# A minibinder on the surface of a bacterial 4Fe-4S ferredoxin-type protein

The binder covered a patchwork of loops and short helices on its target, a bacterial 4Fe-4S ferredoxin-type domain-containing protein. This surface mixed hydrophobic side chains with exposed backbone and scattered charges. The 70-residue minibinder met it mainly through its third and fourth helices, along with the end of helix 2 and the connecting loops. All structures and binding outcomes described here were computed rather than measured.

Target sequence: MRVGGLEGYVEAATQNGNAYIRPPGAVDEEEFVRRCIRCHKCGENCTNSCIRFVGAEGPAEARGTPYIVPREKACVLCMKCNNNCPSGALQFVDADHPALWEVVHMGTAELDKNICNSYQGYICGVCIRACPIGDLALSADLWEKPLLNPDYCVGCGLCEQSCFHMPQALRIRNRGRA

Starting binder sequence: MTSEEKIKENPNLTEEEKKLLLIMNKIMGFDKPKESAEERLKRHKKFVKEGIFDSLDLNEFREIIKKLYQ

This is the structural model for those sequences.
Amino acid sequence: MRVGGLEGYVEAATQNGNAYIRPPGAVDEEEFVRRCIRCHKCGENCTNSCIRFVGAEGPAEARGTPYIVPREKACVLCMKCNNNCPSGALQFVDADHPALWEVVHMGTAELDKNICNSYQGYICGVCIRACPIGDLALSADLWEKPLLNPDYCVGCGLCEQSCFHMPQALRIRNRGRA
Amino acid sequence: MTSEEKIKENPNLTEEEKKLLLIMNKIMGFDKPKESAEERLKRHKKFVKEGIFDSLDLNEFREIIKKLYQ
């Protein structure tokens, strides 16, 4: 991914330096923007109404494409978006797949220990218990400190949305970016 | 005393706040025995099919928890 220019500026401005978080089943970003027909069916089908669409403020190649802002509304992994994508920009995921961490790669959670209440001496545990993958992705260390295993994180954002600290101590990052 | 009982008996919570926290307690499983990842995911999928997230406002949940930490 190139940095600088209009593309770098918009990414920094729209997701705090993070690339767009695509709905589950998305192909790689370059192919995604080519395949997506901007039909908005994924937003209409989403059971949690978490899908937003890139507006005029975004880069031209991404305009009209779907993304998620986990802090505002996270993905609940219903798969209605990718089960009904007519262009193949979102590839089918079996909602009943027993190991979604093998087939869903929306991004990876990152933990800011300087913000997290548990790392500041308070008992919490909210994000750990919000994680639908359980201890494989987000487990408890001593004193309910969250311990992230990125190999099992699907990037849904339920941990980020549920964190009551402002700003949130967990943030979903797109694969391949810091 | 279970987390469910603590929520129901808390005098500092409105009935609406109790309803939301009881839903969150069910989702988070504070009163449940330890689960494998496969079991946790299966329970999550069941909640999605039952529509539990349709009535849930996680932003309101955050505000309630912030209030209780004060």

Each candidate was made by editing the parent, meaning the best binder design up to that point, and was compared with it.

## Helix 3 and its neighbours

The first candidate was E38R/L41M, both in helix 3. E38 had no consistent partner, while L41 rested against target L100. Predicted affinity decreased. R38 made no lasting contact either, and M41 reached target L100, W101 and I133. Nearby, binder K45 gained a salt bridge to target D96 but lost its hold on the D96 and H97 backbone and on L100. That rearrangement may have outweighed the wider reach of methionine, though neither edit was tested alone.

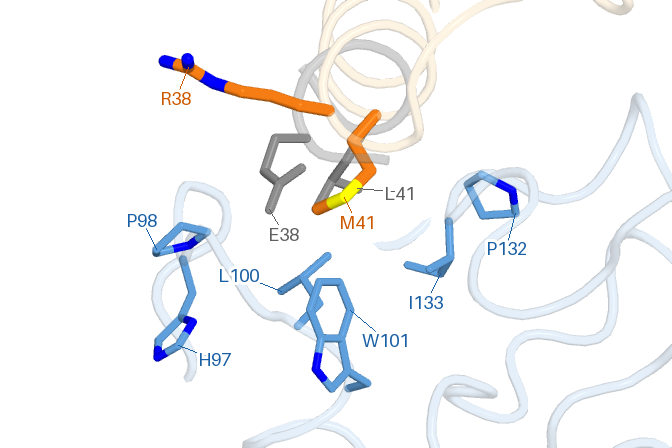
L41M and E38R, with old side chains in gray, new ones in orange and target residues, including L100, W101 and I133, in blue. Only one of the repeated predictions is pictured each time, with dashes for its possible hydrogen bonds; a bond that most other predictions lack is treated as absent in the text.

In R40D/F53Q, the outgoing arginine had hydrogen-bonded to the backbone of target R129 and C131 and leaned on P132, and loop residue F53 had covered target V76. The modelled interaction got much weaker, and the binder could not be placed reliably. Aspartate cannot donate hydrogen bonds to backbone carbonyls, and glutamine is a polar substitute for an aromatic ring, so either edit could have been responsible.

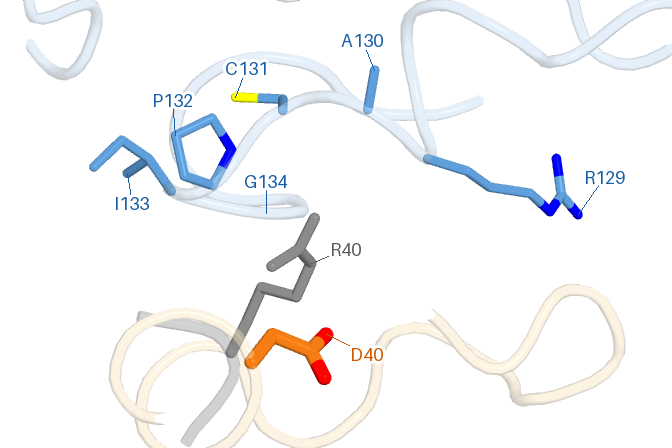
R40D laid onto the parent's pose, beside the target stretch from R129 to G134.

H44K/V48F altered successive turns of helix 3. H44 had hydrogen-bonded to the backbone of target V76 and touched P132, and V48 had sat against target V76 and C78. The pair was predicted to be strongly deleterious. No dependable binding mode emerged. A flexible lysine may not reproduce the geometry of the histidine ring, and phenylalanine may be too large for the valine's place.

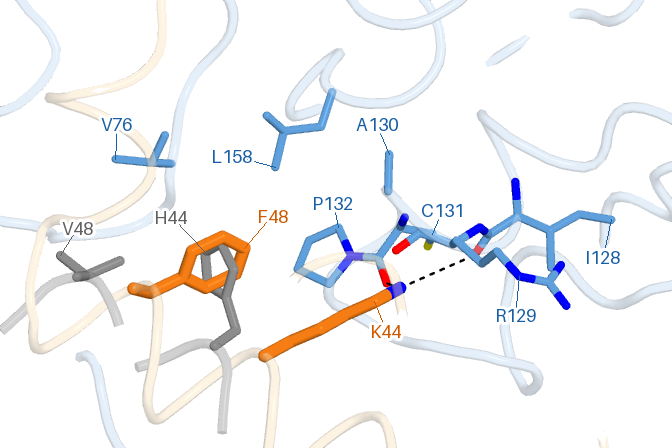
H44K and V48F with target residues including V76, P132 and L158.

H44M/R62Y changed the same histidine together with R62 in helix 4, which had lain against target R71, C163 and F164 and hydrogen-bonded to the Q161 backbone. Predicted affinity fell sharply, leaving the binder's position uncertain. Methionine cannot replace the histidine's hydrogen bond, and tyrosine differs from arginine in both shape and charge, so both were plausible causes.

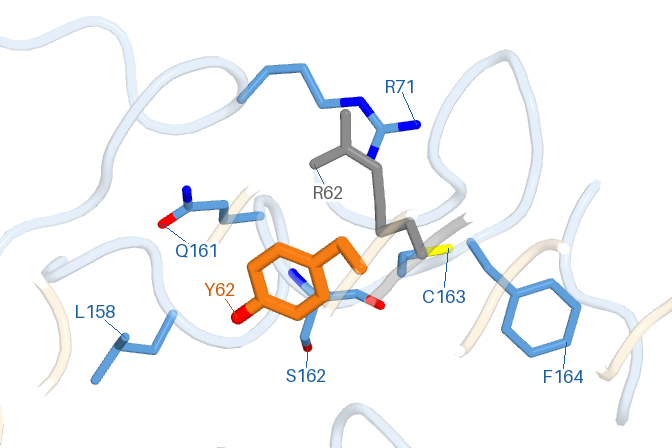
R62Y overlaid on the parent's pose, near target R71, Q161, C163 and F164.

## The connecting loops and the face of helix 3

F30M/F53M exchanged two loop phenylalanines, F30 lying against target R129 and F53 against target V76. The modelled interaction became far weaker. M53 still met V76, but M30 only grazed R129. A flat ring can offer arginine a broad face and cation–π attraction, which methionine would lose, although the edit at 53 may also have contributed.

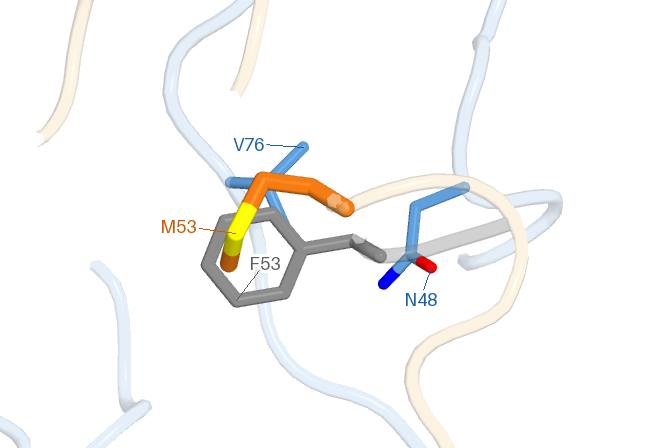
F53M beside target N48 and V76.

Next came A37L/D54Y. In the parent, A37 touched target L136, and loop residue D54 just brushed target T47. This candidate was predicted to be highly deleterious and had no well-defined placement. Both edits added bulk, and crowding where alanine already reached the target was one possible explanation.

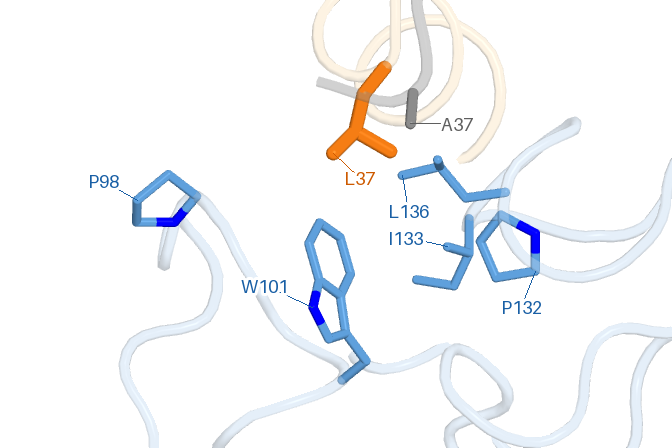
A37L among target residues including W101, I133 and L136.

V48Y was a single edit to the valine that sat on target V76 and C78. Predicted affinity decreased steeply. The tyrosine kept both partners and added target L77, and binder L41 picked up target I133, but binder K45 and K66 came away from target L100 and F164, respectively. The ring probably could not be accommodated without disturbing the fit elsewhere, which would also agree with the candidate containing V48F.

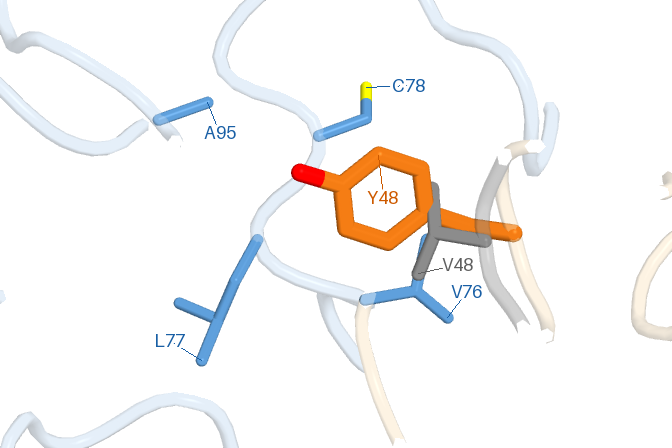
V48Y with target V76, L77, C78 and A95.

M28L/R40A changed two neighbours of the same target segment. M28, in helix 2, had contacted target V126, R129 and A130, while R40 had bonded to the R129 and C131 backbone. The modelled interaction weakened greatly. The binder shifted, with L28 losing A130 and A40 only skimming target P132 to G134. Binder L28, G29 and R43 formed hydrogen bonds to target R129, but F30 left that residue and K45 left target D96. Removal of the arginine was a likely cause, consistent with the R40D candidate, though it was never isolated.

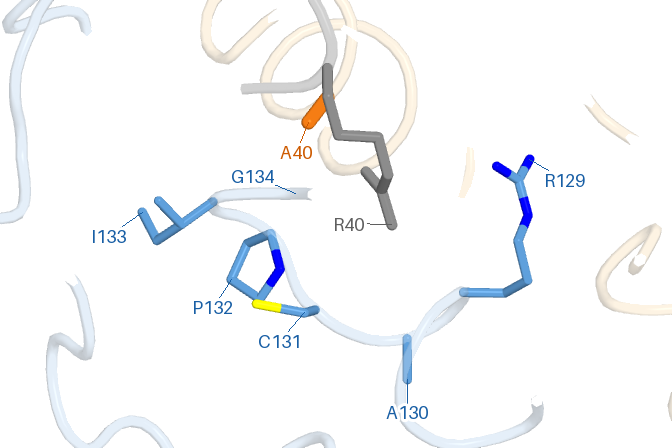
R40A next to target residues including R129, C131 and P132.

## Helix 4 and the opening turns of helix 3

F30M/R62K combined the methionine substitution facing target R129 with a conservative edit to the arginine that lay among target R71, Q161, C163 and F164. Predicted affinity went down. M30 stayed on R129 this time, and K62 kept the Q161 backbone bond and the F164 contact but no longer packed against R71 or C163. Binder F61 moved from target V126 to F164, which binder K66 and Y69 both left. Lysine seemed only a partial stand-in for arginine, although F30M may have accounted for some or all of the loss.

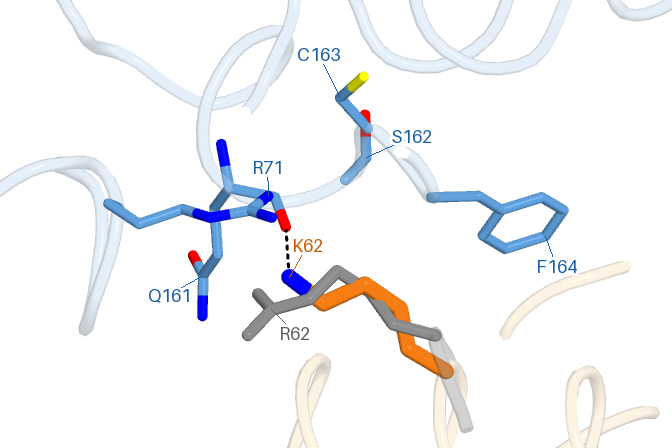
R62K with target R71 and the stretch from Q161 to F164.

R62E alone reversed the charge of that arginine, which sat close to the likewise positive target R71. The edit was predicted to be severely deleterious, and no trustworthy complex resulted. Charge alone would have favored glutamate. Its failure suggested that the arginine's reach, packing and hydrogen bond to backbone mattered more than any repulsion.

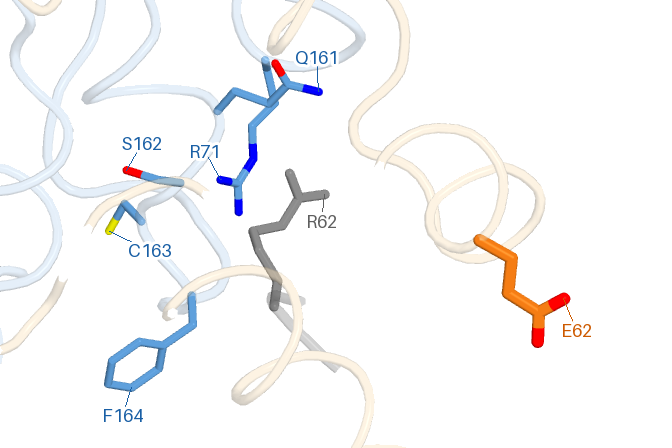
R62E superimposed on the parent's pose, near target R71, Q161 and F164.

K34E/L41A edited a loop lysine that formed a salt bridge with target D135, along with the leucine on target L100. There was a large decrease in predicted affinity, and the binder's placement became unreliable. Glutamate could have been repelled by D135 and alanine could have left a gap at L100, but this candidate did not separate the two effects.

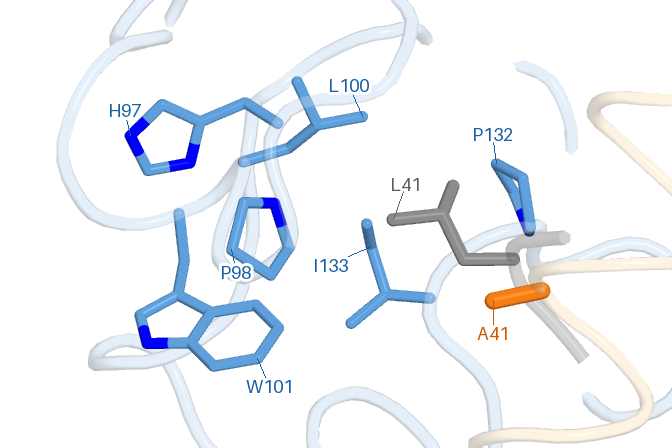
L41A with target residues including L100, W101 and I133.

R62F put a plain aromatic ring in place of the arginine that spanned target R71, Q161, C163 and F164. The modelled interaction got far weaker. F62 touched target S162 instead, while binder F61 lost target V126 and Y69 lost target F164. Together with the other substitutions here, this pointed to a need for a long, flexible hydrogen-bond donor.

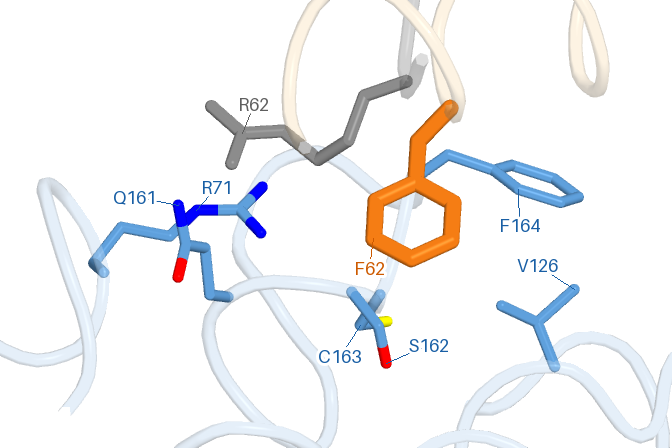
R62F among target residues including R71, V126, S162 and F164.

A37P/H44Y replaced the alanine against target L136 and the histidine between target V76 and P132. Predicted affinity dropped a long way, with no clear binding arrangement to inspect. Proline may have altered the start of helix 3, and tyrosine may have been too long for the histidine's backbone bond. Every replacement of H44 had fared badly, but always alongside another edit.

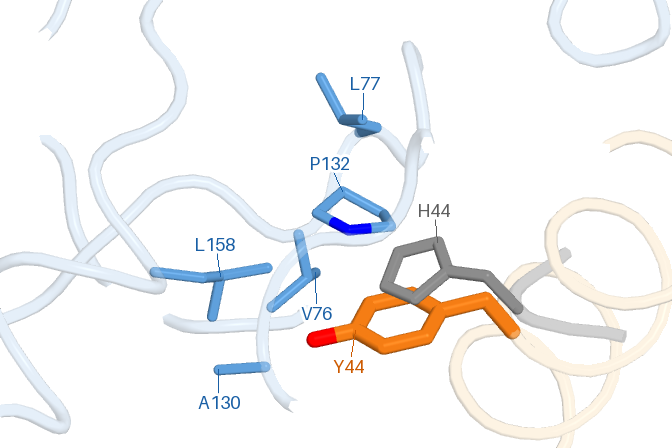
H44Y near target V76, L77, A130, P132 and L158.

L41A, now on its own, shortened the side chain that met target L100. It was predicted to be strongly deleterious, again without a credible placement. This edit was therefore enough to explain the K34E/L41A result, leaving the effect of K34E unknown. The site appeared to need hydrophobic bulk, and the earlier methionine candidate hinted that shape mattered too.

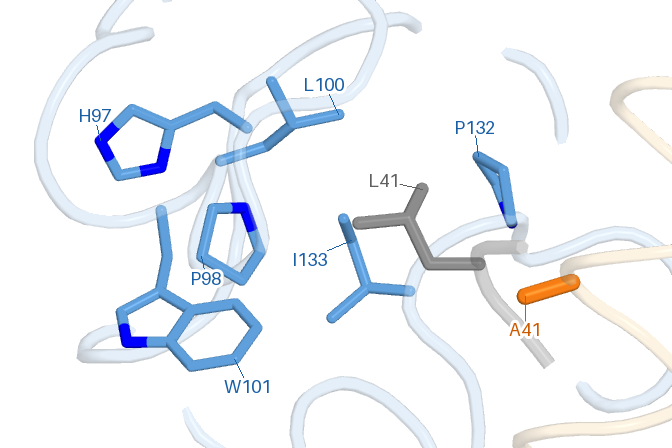
L41A beside target H97, P98, L100, W101, P132 and I133.

## Around the edges of the interface

F30Y/F61Y added hydroxyls to the loop ring on target R129 and the helix 4 ring on target V126. Predicted affinity increased, and this candidate became the parent. Y30 remained on R129, Y61 lay against target F164, and binder K66 lost its contact with F164. The backbones of binder M28 and G29 now hydrogen-bonded to R129. Better seating of this loop was a plausible reason, although the pair alone could not show which edit helped.

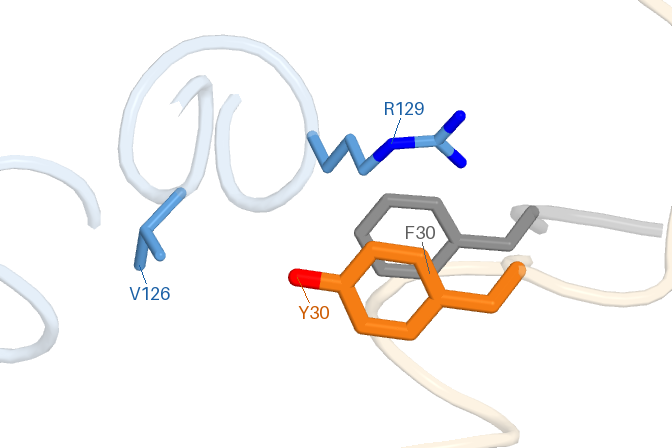
F30Y with target V126 and R129.

L56I changed a loop leucine that made only glancing contact with target K73. The modelled interaction got stronger, so the edit was carried forward with both tyrosines. I56 itself had no persistent target contact. Binder R62 gained a hydrogen bond to the target R71 backbone and contact with C163, K66 returned to target F164, and M28 lost its bond to target R129. Direct contacts did not explain the gain, but the β-branched side chain may have shaped the loop leading into helix 4.

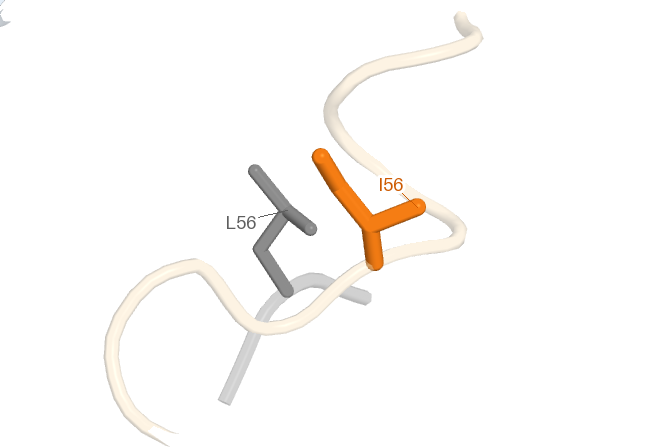
L56I, with no target residue near enough to be drawn.

S3Y/K45R paired a helix 1 serine that had no regular partner with a lysine that bonded to the backbone of target D96 and H97 and lay against D96 and L100. The combination was predicted to be neutral, and the parent was retained. Y3 found no stable contact. R45 bonded to the backbone of target A95 and H97 and still touched D96, while binder G29 lost its bond to target R129. Either long, basic side chain seemed able to serve this target loop.

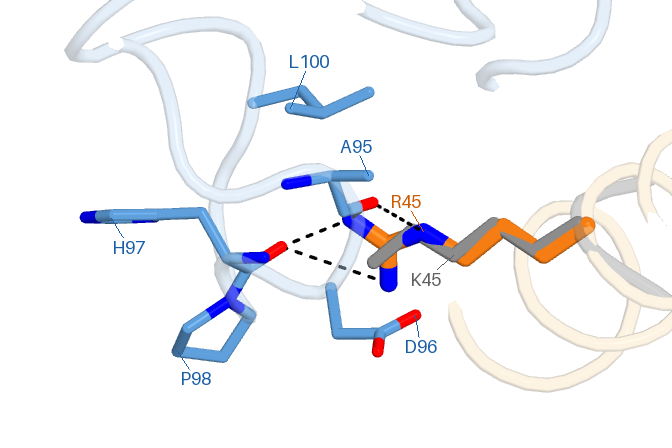
K45R alongside target residues including A95, D96, H97 and L100.

Y61F restored the original phenylalanine at a position that, in the current parent, had no sustained target contact. Predicted affinity was essentially unchanged, and Y61 stayed. F61 met target V126 again, binder K34 regained its salt bridge to target D135, and G29 lost its bond to target R129. The hydroxyl at 61 thus looked dispensable, making F30Y the likelier source of the earlier gain, with the caveat that I56 was now present.

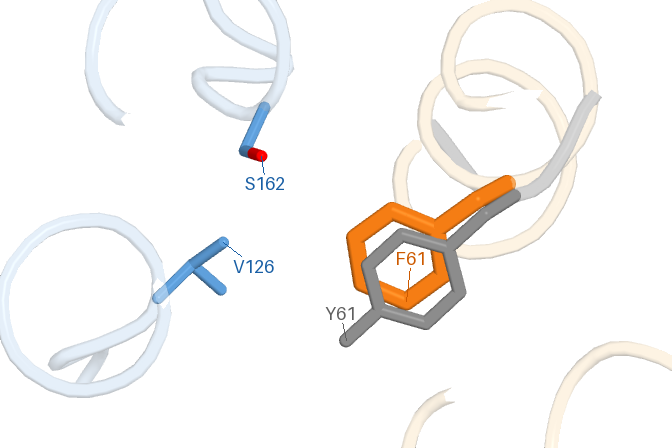
Y61F with target V126 and S162.

## The interface as a whole

The best design was F30Y/L56I/F61Y, whose modelled interaction was much stronger than that of the starting binder and whose interface was predicted with confidence.

Final binder sequence: MTSEEKIKENPNLTEEEKKLLLIMNKIMGYDKPKESAEERLKRHKKFVKEGIFDSIDLNEYREIIKKLYQ

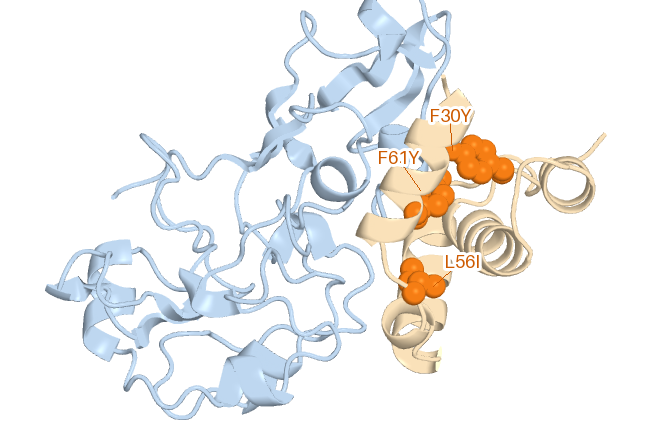
The final complex, with the target in pale blue, the binder in pale orange and side chains changed from the start as orange spheres.

The predictions favored a binder that hydrogen-bonded to the target's exposed backbone and surrounded those bonds with closely fitted hydrophobic groups. On helix 3, that meant arginine at 40 for target R129 and C131, histidine at 44 for target V76, and lysine or arginine at 45 for the loop around target D96. Between them, the preferred packing residues were a small alanine at 37, leucine at 41 and a compact valine at 48. Single edits supported the choices at 41 and 48, whereas the others rested on paired edits.

On helix 4, the models preferred arginine at 62 despite the nearby target R71, with binder I65, K66 and Y69 gathered around target F164. In the loops, they favored an aromatic ring at 30, probably best as tyrosine, retention of phenylalanine at 53, and isoleucine at 56. Position 61 accepted either phenylalanine or tyrosine.

The predictions argued against shrinking binder L41, putting a ring at 48, or giving 62 an acidic or aromatic side chain, and, less directly, against replacing R40 or H44. Touching more of the target did not by itself raise predicted affinity, and the gains came from modest edits that left the central contacts in place.